# Single mutations in a minibinder against a DUF192 domain-containing protein

The target is a DUF192 domain-containing protein from a Gammaproteobacteria bacterium. The site considered here combines a helical segment with neighboring loops and a strand.

Target sequence: MTAVNYKKSMKITEINISGYIINAEVADSPASHLQGLMNRTKLPWSSGMLFVYPTPYRISLWMKNTPIPLSVAFINNNRQIIHITDMQPKTTTIHRSPTPAKYALEVNEGWYDKYHIKAGDTVRFIRKMQ

The binder is a helical minibinder of 69 residues.

Starting sequence: MSEEEKKKEREEFIKFLIEVLKELIKEGEFESAAVLLEMYLFELKYWFGVSDEKLEKIKKKIKEELKKQ

Structure prediction before any mutation:
Amino acid sequence: MTAVNYKKSMKITEINISGYIINAEVADSPASHLQGLMNRTKLPWSSGMLFVYPTPYRISLWMKNTPIPLSVAFINNNRQIIHITDMQPKTTTIHRSPTPAKYALEVNEGWYDKYHIKAGDTVRFIRKMQ
Amino acid sequence: MSEEEKKKEREEFIKFLIEVLKELIKEGEFESAAVLLEMYLFELKYWFGVSDEKLEKIKKKIKEELKKQ
Repeated sequence: MTAVNYKKSMKITEINISGYIINAEVADSPASHLQGLMNRTKLPWSSGMLFVYPTPYRISLWMKNTPIPLSVAFINNNRQIIHITDMQPKTTTIHRSPTPAKYALEVNEGWYDKYHIKAGDTVRFIRKMQ
Repeated sequence: MSEEEKKKEREEFIKFLIEVLKELIKEGEFESAAVLLEMYLFELKYWFGVSDEKLEKIKKKIKEELKKQ
């Protein structure tokens, strides 16, 4: 655990998908991308993390040192969900966007399923993005 | 951001990346370590404006550090 704690304040943005709100911490730097949700033992149901890249890219994520189960949506430059997958806690499996994505949104496992959110759905950023 | 601030942030990130890669290698996750290294070398290029020549030097330096386990 010793070396992965990168301390920077995170911006928060509101994200609307099909009328449901996620309040997401924004990871918009290489260090915040690498840190992600590491060492988080809980994540409120309506909270998440939005990974933002400067250009579309085959985003690669993992769950090393992340003790809670998550689902991720890979989102393209047109704010449409490309792919959603579940990620098992504390694994080093690389979860990669099947095509270039501009964003990835990590939420609690089951969140997307509960609200019937699927690939092709549009994501709307309500505040402080860009 | 000044060039000095940019350089400090880059160096801090590289140290952080090396620590994560060392953990992967210690756990025998060599393929995952290789994938992460290539991914974050790409980010060094975009976020910090690192030239391809400098990127190759950084890659070699990281690999040397990883052998010091």

All structures and binding effects described here are computed, and none is measured. Each variant adds one mutation to the current lead, meaning the best design so far, and is compared with it. The first lead is the starting design, which has no reliably predicted position on the target.

## 1. Y40N

With Y40N, the predicted association of the binder with the target seems to hold. A small polar amide replaces an aromatic ring in the binder's second helix. Neither version docks convincingly, so no contacts can be compared, and Tyr40 stays.

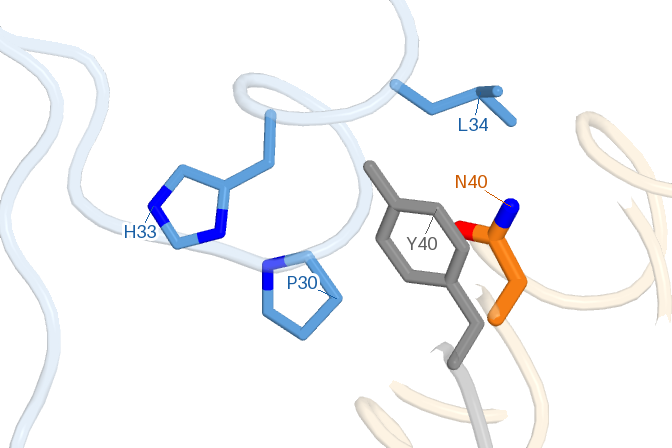
Y40N near target Pro30, His33 and Leu34, with the old side chain in gray, the new one in orange and target residues in blue. In every panel, a dashed line is a polar contact in that particular model; the text counts only contacts that most of the models share.

## 2. E19R

For E19R, computed binding stays put. The mutation turns a negative charge in the binder's first helix into a positive one, but the complex remains ill defined. The starting design remains the current lead.

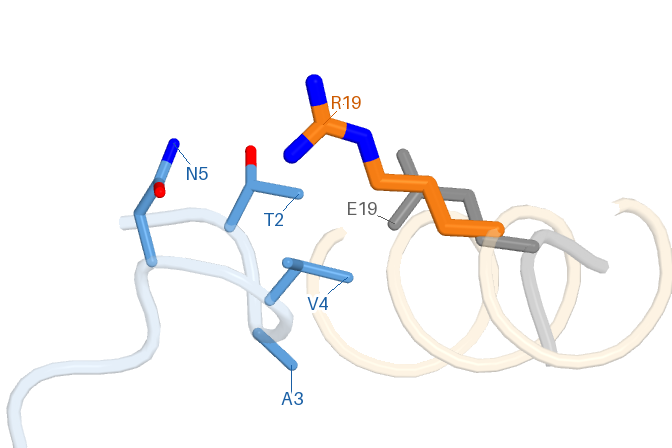
E19R with target Thr2, Ala3, Val4 and Asn5.

## 3. Y40R

Against the current lead, the computed outcome of Y40R is flat for binding. Arginine offers a long, positively charged side chain in place of the ring, yet the binder still finds no dependable placement. The mutation is dropped.

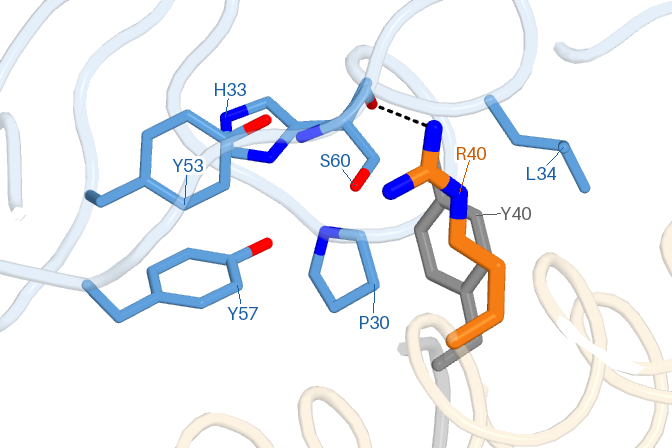
Y40R with target His33, Leu34, Tyr53 and Tyr57.

## 4. Y40D

Introducing Y40D is expected to leave binding about where it is, and Tyr40 is again retained. Neutral, positive and negative replacements have now fared alike. Because none yields a well-defined complex, these ties say little about what the position could contribute in a docked binder.

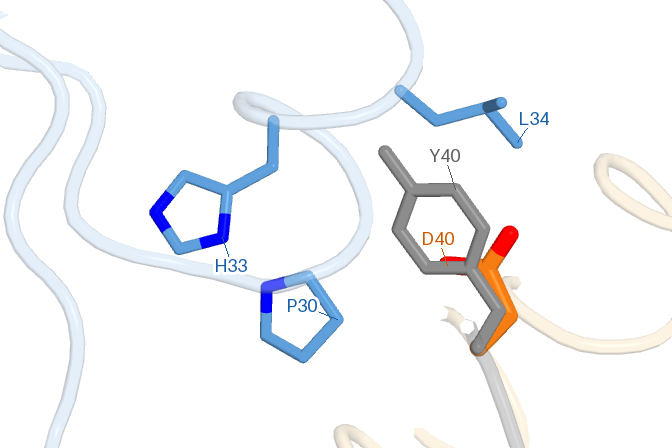
Y40D with target Pro30, His33 and Leu34.

## 5. F13R

The prediction is that F13R leaves the binder holding the target less tightly. A charged side chain replaces a hydrophobic ring in the first helix. With no trustworthy arrangement before or after, contacts cannot explain the decline. Phe13 is kept.

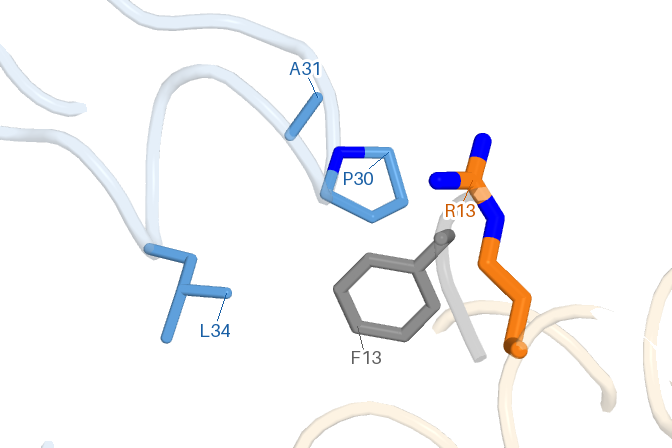
F13R with target Pro30, Ala31 and Leu34.

## 6. E43W

Predicted binding after E43W is stronger, and this variant becomes the current lead. With glutamate here in its second helix, the binder has no settled position. With tryptophan it docks, and Trp43 rests against target Ser29, Pro30, His33, Tyr53 and Pro54. Proline rings and aromatic side chains make good partners for a broad indole, whereas a carboxylate is costly to bury among them. The new ring plausibly supplies an anchor.

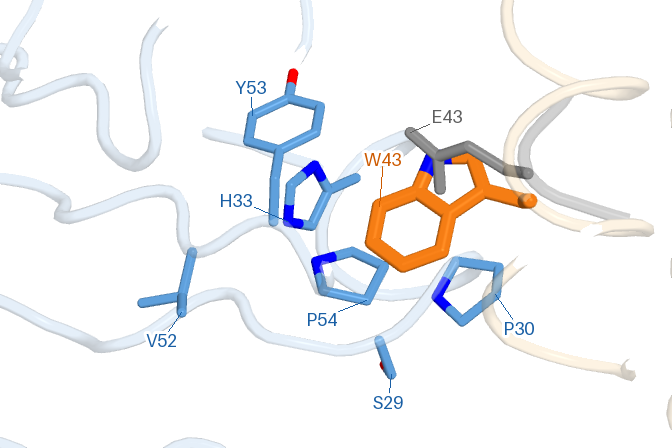
E43W with target Ser29, Pro30, His33, Tyr53 and Pro54.

## 7. W47E

With W47E, the modelled association seems to deteriorate sharply. In the current lead, binder Trp47 lies against target Ser29 and Pro30, one helical turn from Trp43. Glutamate removes that flat surface and adds a charge, and the docking becomes uncertain. This part of the target appears to need more ring surface than Trp43 alone provides, so Trp47 stays.

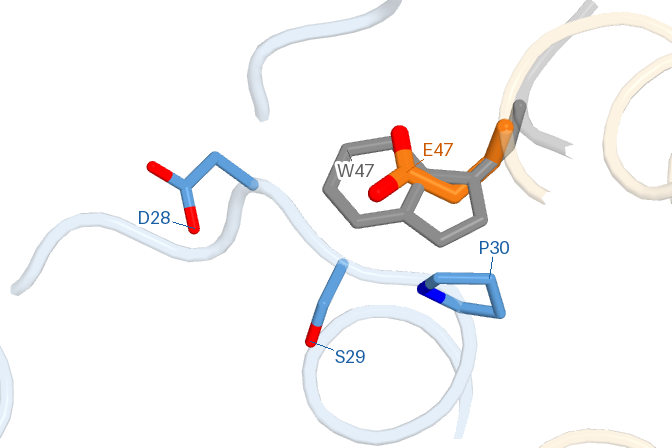
W47E with target Asp28, Ser29 and Pro30.

## 8. F42Y

For F42Y, predicted binding is essentially unchanged. Binder Phe42 touches target Tyr53, Pro54, Thr55 and Tyr57. Tyrosine keeps these contacts and adds a hydrogen bond to the Thr55 backbone, while binder Glu23 gains a salt bridge with target Lys64. The new polar interactions bring no net benefit, perhaps because they largely replace interactions with water. The mutation is not carried forward.

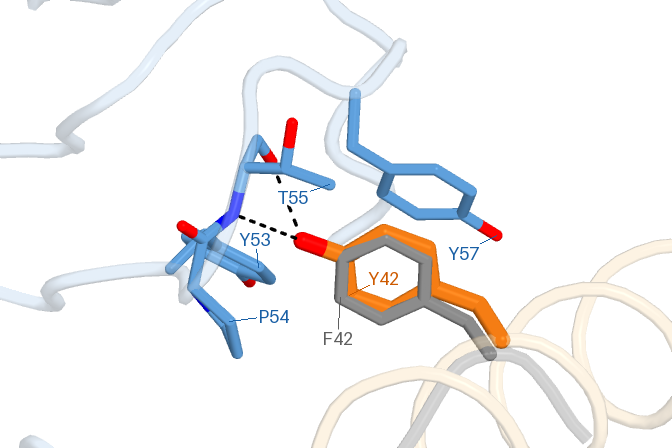
F42Y with target Tyr53, Pro54, Thr55 and Tyr57.

## 9. Y46M

Compared with the current lead, Y46M is computed to be negative for binding. Binder Tyr46 covers target Pro54 and Thr55, whereas the methionine variant cannot be placed with confidence. Methionine is hydrophobic but flexible, and it probably substitutes poorly for a rigid ring lying against proline. Tyr46 is retained.

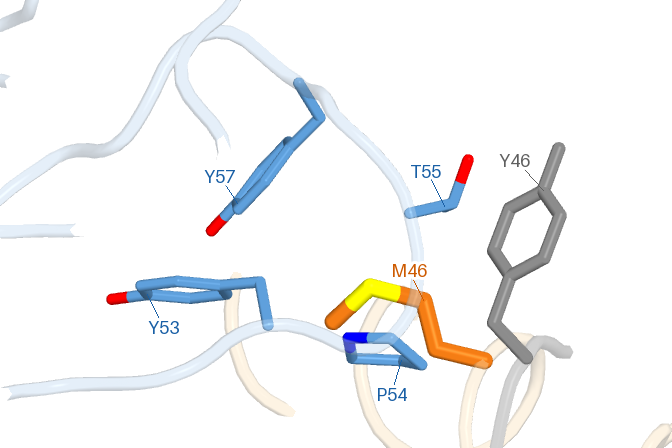
Y46M with target Tyr53, Pro54, Thr55 and Tyr57.

## 10. F13D

Introducing F13D is predicted to lower binding. In the docked lead, binder Phe13 meets Pro30 and Leu34 on the target's helix. Short, charged aspartate is a poor match for these nonpolar side chains, which may be why the complex loses its definition. The current lead stands.

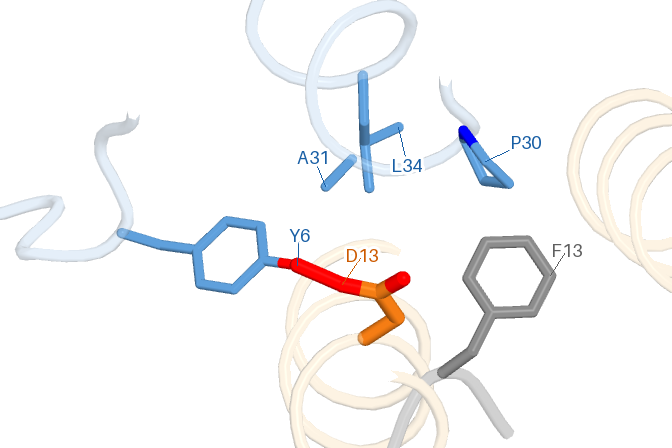
F13D with target Pro30, Ala31 and Leu34.

## 11. W47Y

In the model, W47Y leaves the binder holding the target about as tightly. Tyrosine sits against target Ser29 and Pro30 as tryptophan does, and binder Val20 picks up a contact with target Trp62. Taken with the glutamate variant, this suggests that position 47 needs an aromatic face, though not specifically an indole. With no clear gain, Trp47 stays.

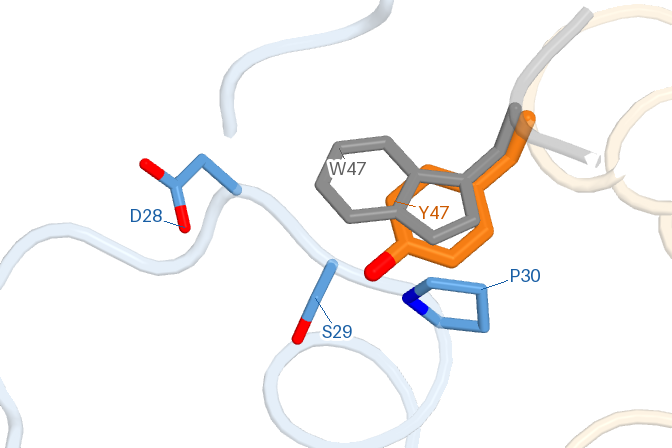
W47Y with target Asp28, Ser29 and Pro30.

## 12. E29R

Computed binding after E29R is weaker. Glu29, in the loop joining the binder's helices, forms a hydrogen bond with target Thr92. Arginine is longer, carries the opposite charge and cannot accept hydrogen bonds through its side chain. Any of these differences could account for the loss of reliable docking. Glu29 is kept.

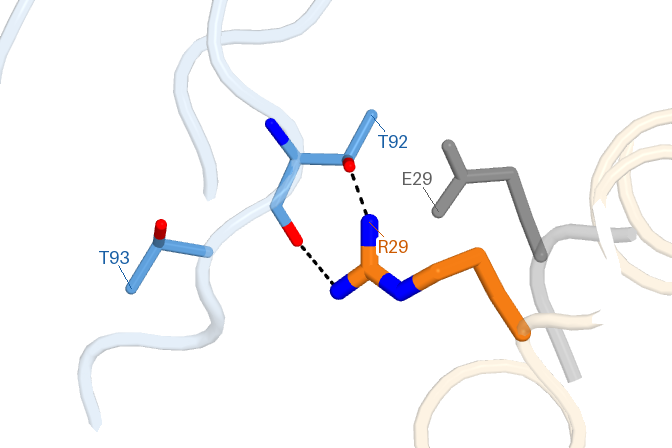
E29R with target Thr92 and Thr93.

## 13. F42M

With F42M, the predicted association seems to deteriorate. The binder's Phe42 ring spans target Tyr53, Pro54, Thr55 and Tyr57, and with methionine the binder has no convincing placement. Since tyrosine is tolerated here, the ring seems to matter beyond simple hydrophobicity. The mutation is set aside.

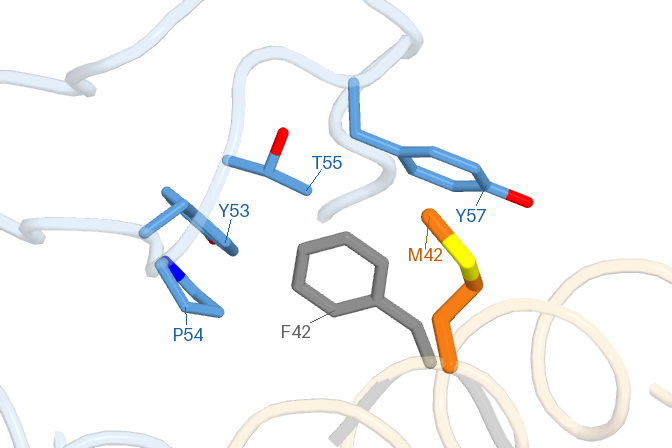
F42M with target Tyr53, Pro54, Thr55 and Tyr57.

## 14. F13R

For F13R, now made in the Trp43 background, predicted binding goes down. Binder Phe13 is in contact with target Pro30 and Leu34, while the arginine variant gives no dependable complex. Both charges have now proved unfavorable, which points to the loss of nonpolar packing as the likely cause. Phe13 remains.

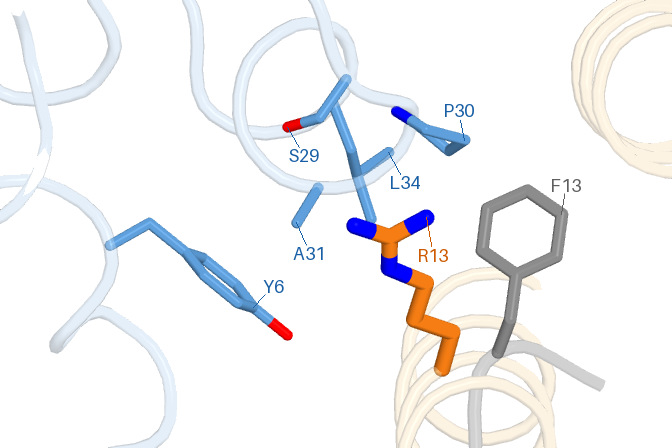
F13R with target Pro30, Ala31 and Leu34.

## 15. L36Q

Set against the current lead, L36Q is computed to be positive for binding. Leu36, in the binder's second helix, only grazes target Leu34, whereas glutamine lies against target Trp62. An unbranched side chain with a flat amide may fit beside the indole more readily, and its polar tip tolerates partial exposure to water. E43W/L36Q becomes the current lead.

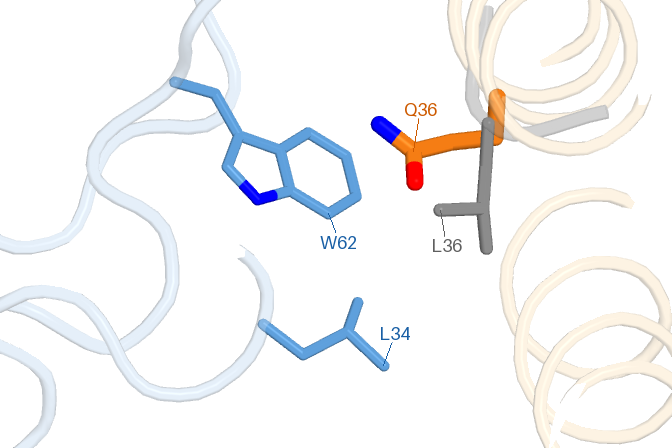
L36Q with target Leu34 and Trp62.

## 16. S32Y

Introducing S32Y is expected to leave binding intact. Binder Ser32 touches target Trp62; tyrosine keeps that contact, hydrogen-bonds to Trp62 and reaches target Ile94. Nearby, binder Glu29 gains contact with Trp62 and binder Glu31 with Ile94, but binder Val35 loses Ile94 and Gln36 loses Trp62. The larger side chain appears to trade one set of contacts for another, and Ser32 stays.

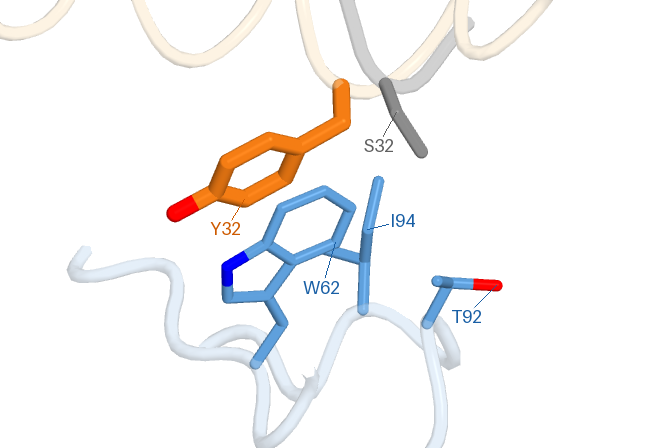
S32Y with target Trp62, Thr92 and Ile94.

## 17. F42M

Made in the E43W/L36Q background, F42M is predicted to leave the binder holding the target far less tightly. This time the binder still docks, which shows what is lost. Met42 retains target Tyr57 but gives up the contacts that phenylalanine makes with Tyr53, Pro54 and Thr55. A slender chain apparently cannot cover this stretch as a ring does. Phe42 is retained.

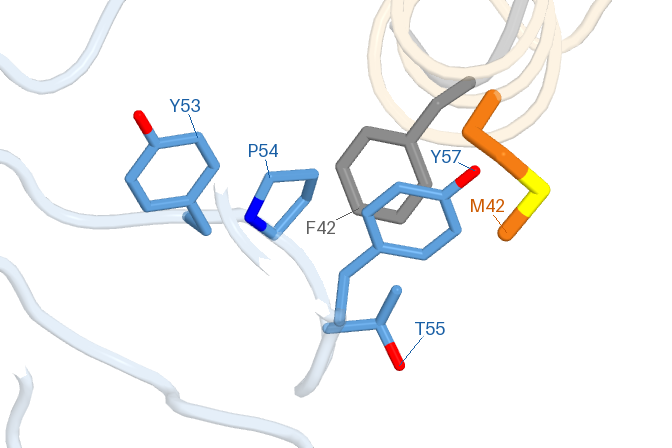
F42M with target Tyr53, Pro54, Thr55 and Tyr57.

## 18. Q36F

Modelled binding after Q36F is weaker. Both glutamine and phenylalanine contact target Trp62, and the variant even adds a hydrogen bond between the backbone of binder Met39 and target Tyr57. The contacts therefore do not explain the decline. Since leucine also fares less well than glutamine, the position may prefer a polar or slimmer side chain. Gln36 stays.

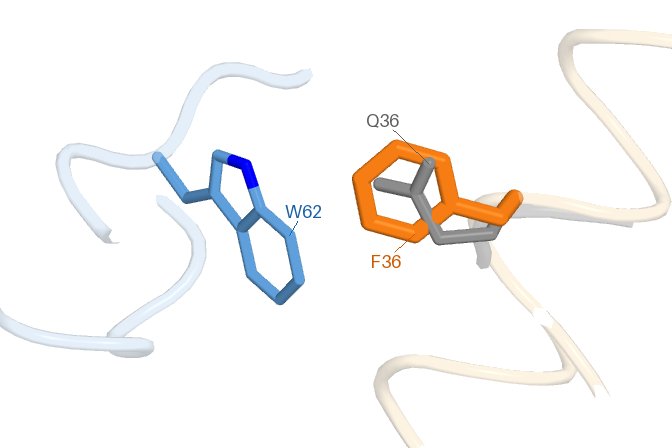
Q36F with target Trp62.

## 19. L24V

With L24V, the predicted association seems to improve greatly, and the mutation is kept. Leu24, late in the binder's first helix, touches only target Trp62. Valine, although smaller, meets Trp62, Lys64 and Thr92 as the binder shifts on the target.

Further along that helix, binder Phe13 gains contact with target Ala31, Phe16 with Gln35, and Leu17 with Leu34. In the second helix, binder Phe42 gives up target Tyr53 and Pro54, and Trp43 gives up Ser29. The shorter side chain probably lets the first helix settle closer, so the benefit may come from reseating the whole interface.

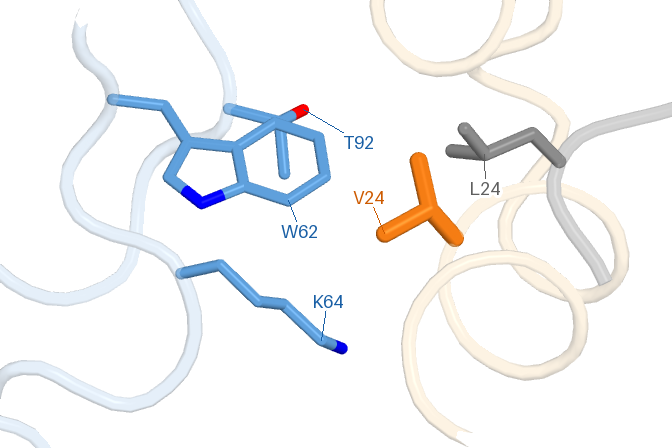
L24V with target Trp62, Lys64 and Thr92.

## The final design

The best design overall is E43W/L36Q/L24V. It has a confidently modelled interface and is predicted to bind far better than the starting design.

Final sequence: MSEEEKKKEREEFIKFLIEVLKEVIKEGEFESAAVQLEMYLFWLKYWFGVSDEKLEKIKKKIKEELKKQ

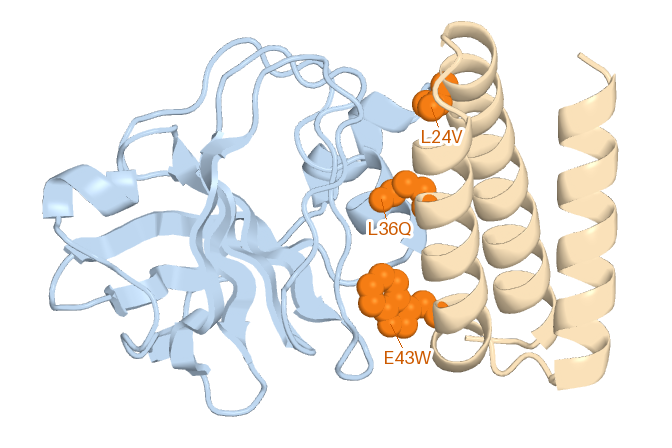
The final complex, with the target in pale blue, the binder in pale orange and the side chains that differ from the start as orange spheres.

## What the predictions favor for this target

The predictions favor a cluster of aromatic residues on the binder's second helix. Phe42, Trp43, Tyr46 and Trp47 together cover the target from Ser29, Pro30 and His33 across to Tyr53, Pro54, Thr55, Tyr57 and Ile59. Tyrosine is an acceptable alternative at 42 or 47. Methionine at 42 or 46 and glutamate at 43 or 47 are disfavored.

The target's helix around Pro30 and Leu34 is best met by nonpolar side chains, supplied by binder Phe13, Phe16, Leu17 and Val20. Charge of either sign should be avoided at position 13. Binder Tyr40 also hydrogen-bonds to the backbone of target His33 and Leu34, although its replacements were examined only before the binder docked.

Around target Trp62, fit appears to count for more than bulk. Valine is favored over leucine at binder position 24, and tyrosine offers no net gain over serine at 32. At 36, glutamine is preferred to leucine or phenylalanine, and in the final model it hydrogen-bonds to the backbone of target Ser60.

Acidic residues complete this edge of the interface. Binder Glu23 and Glu27 form salt bridges with target Lys64, though neither was varied. Binder Glu29 lies against target Thr92, and the predictions argue against replacing it with arginine.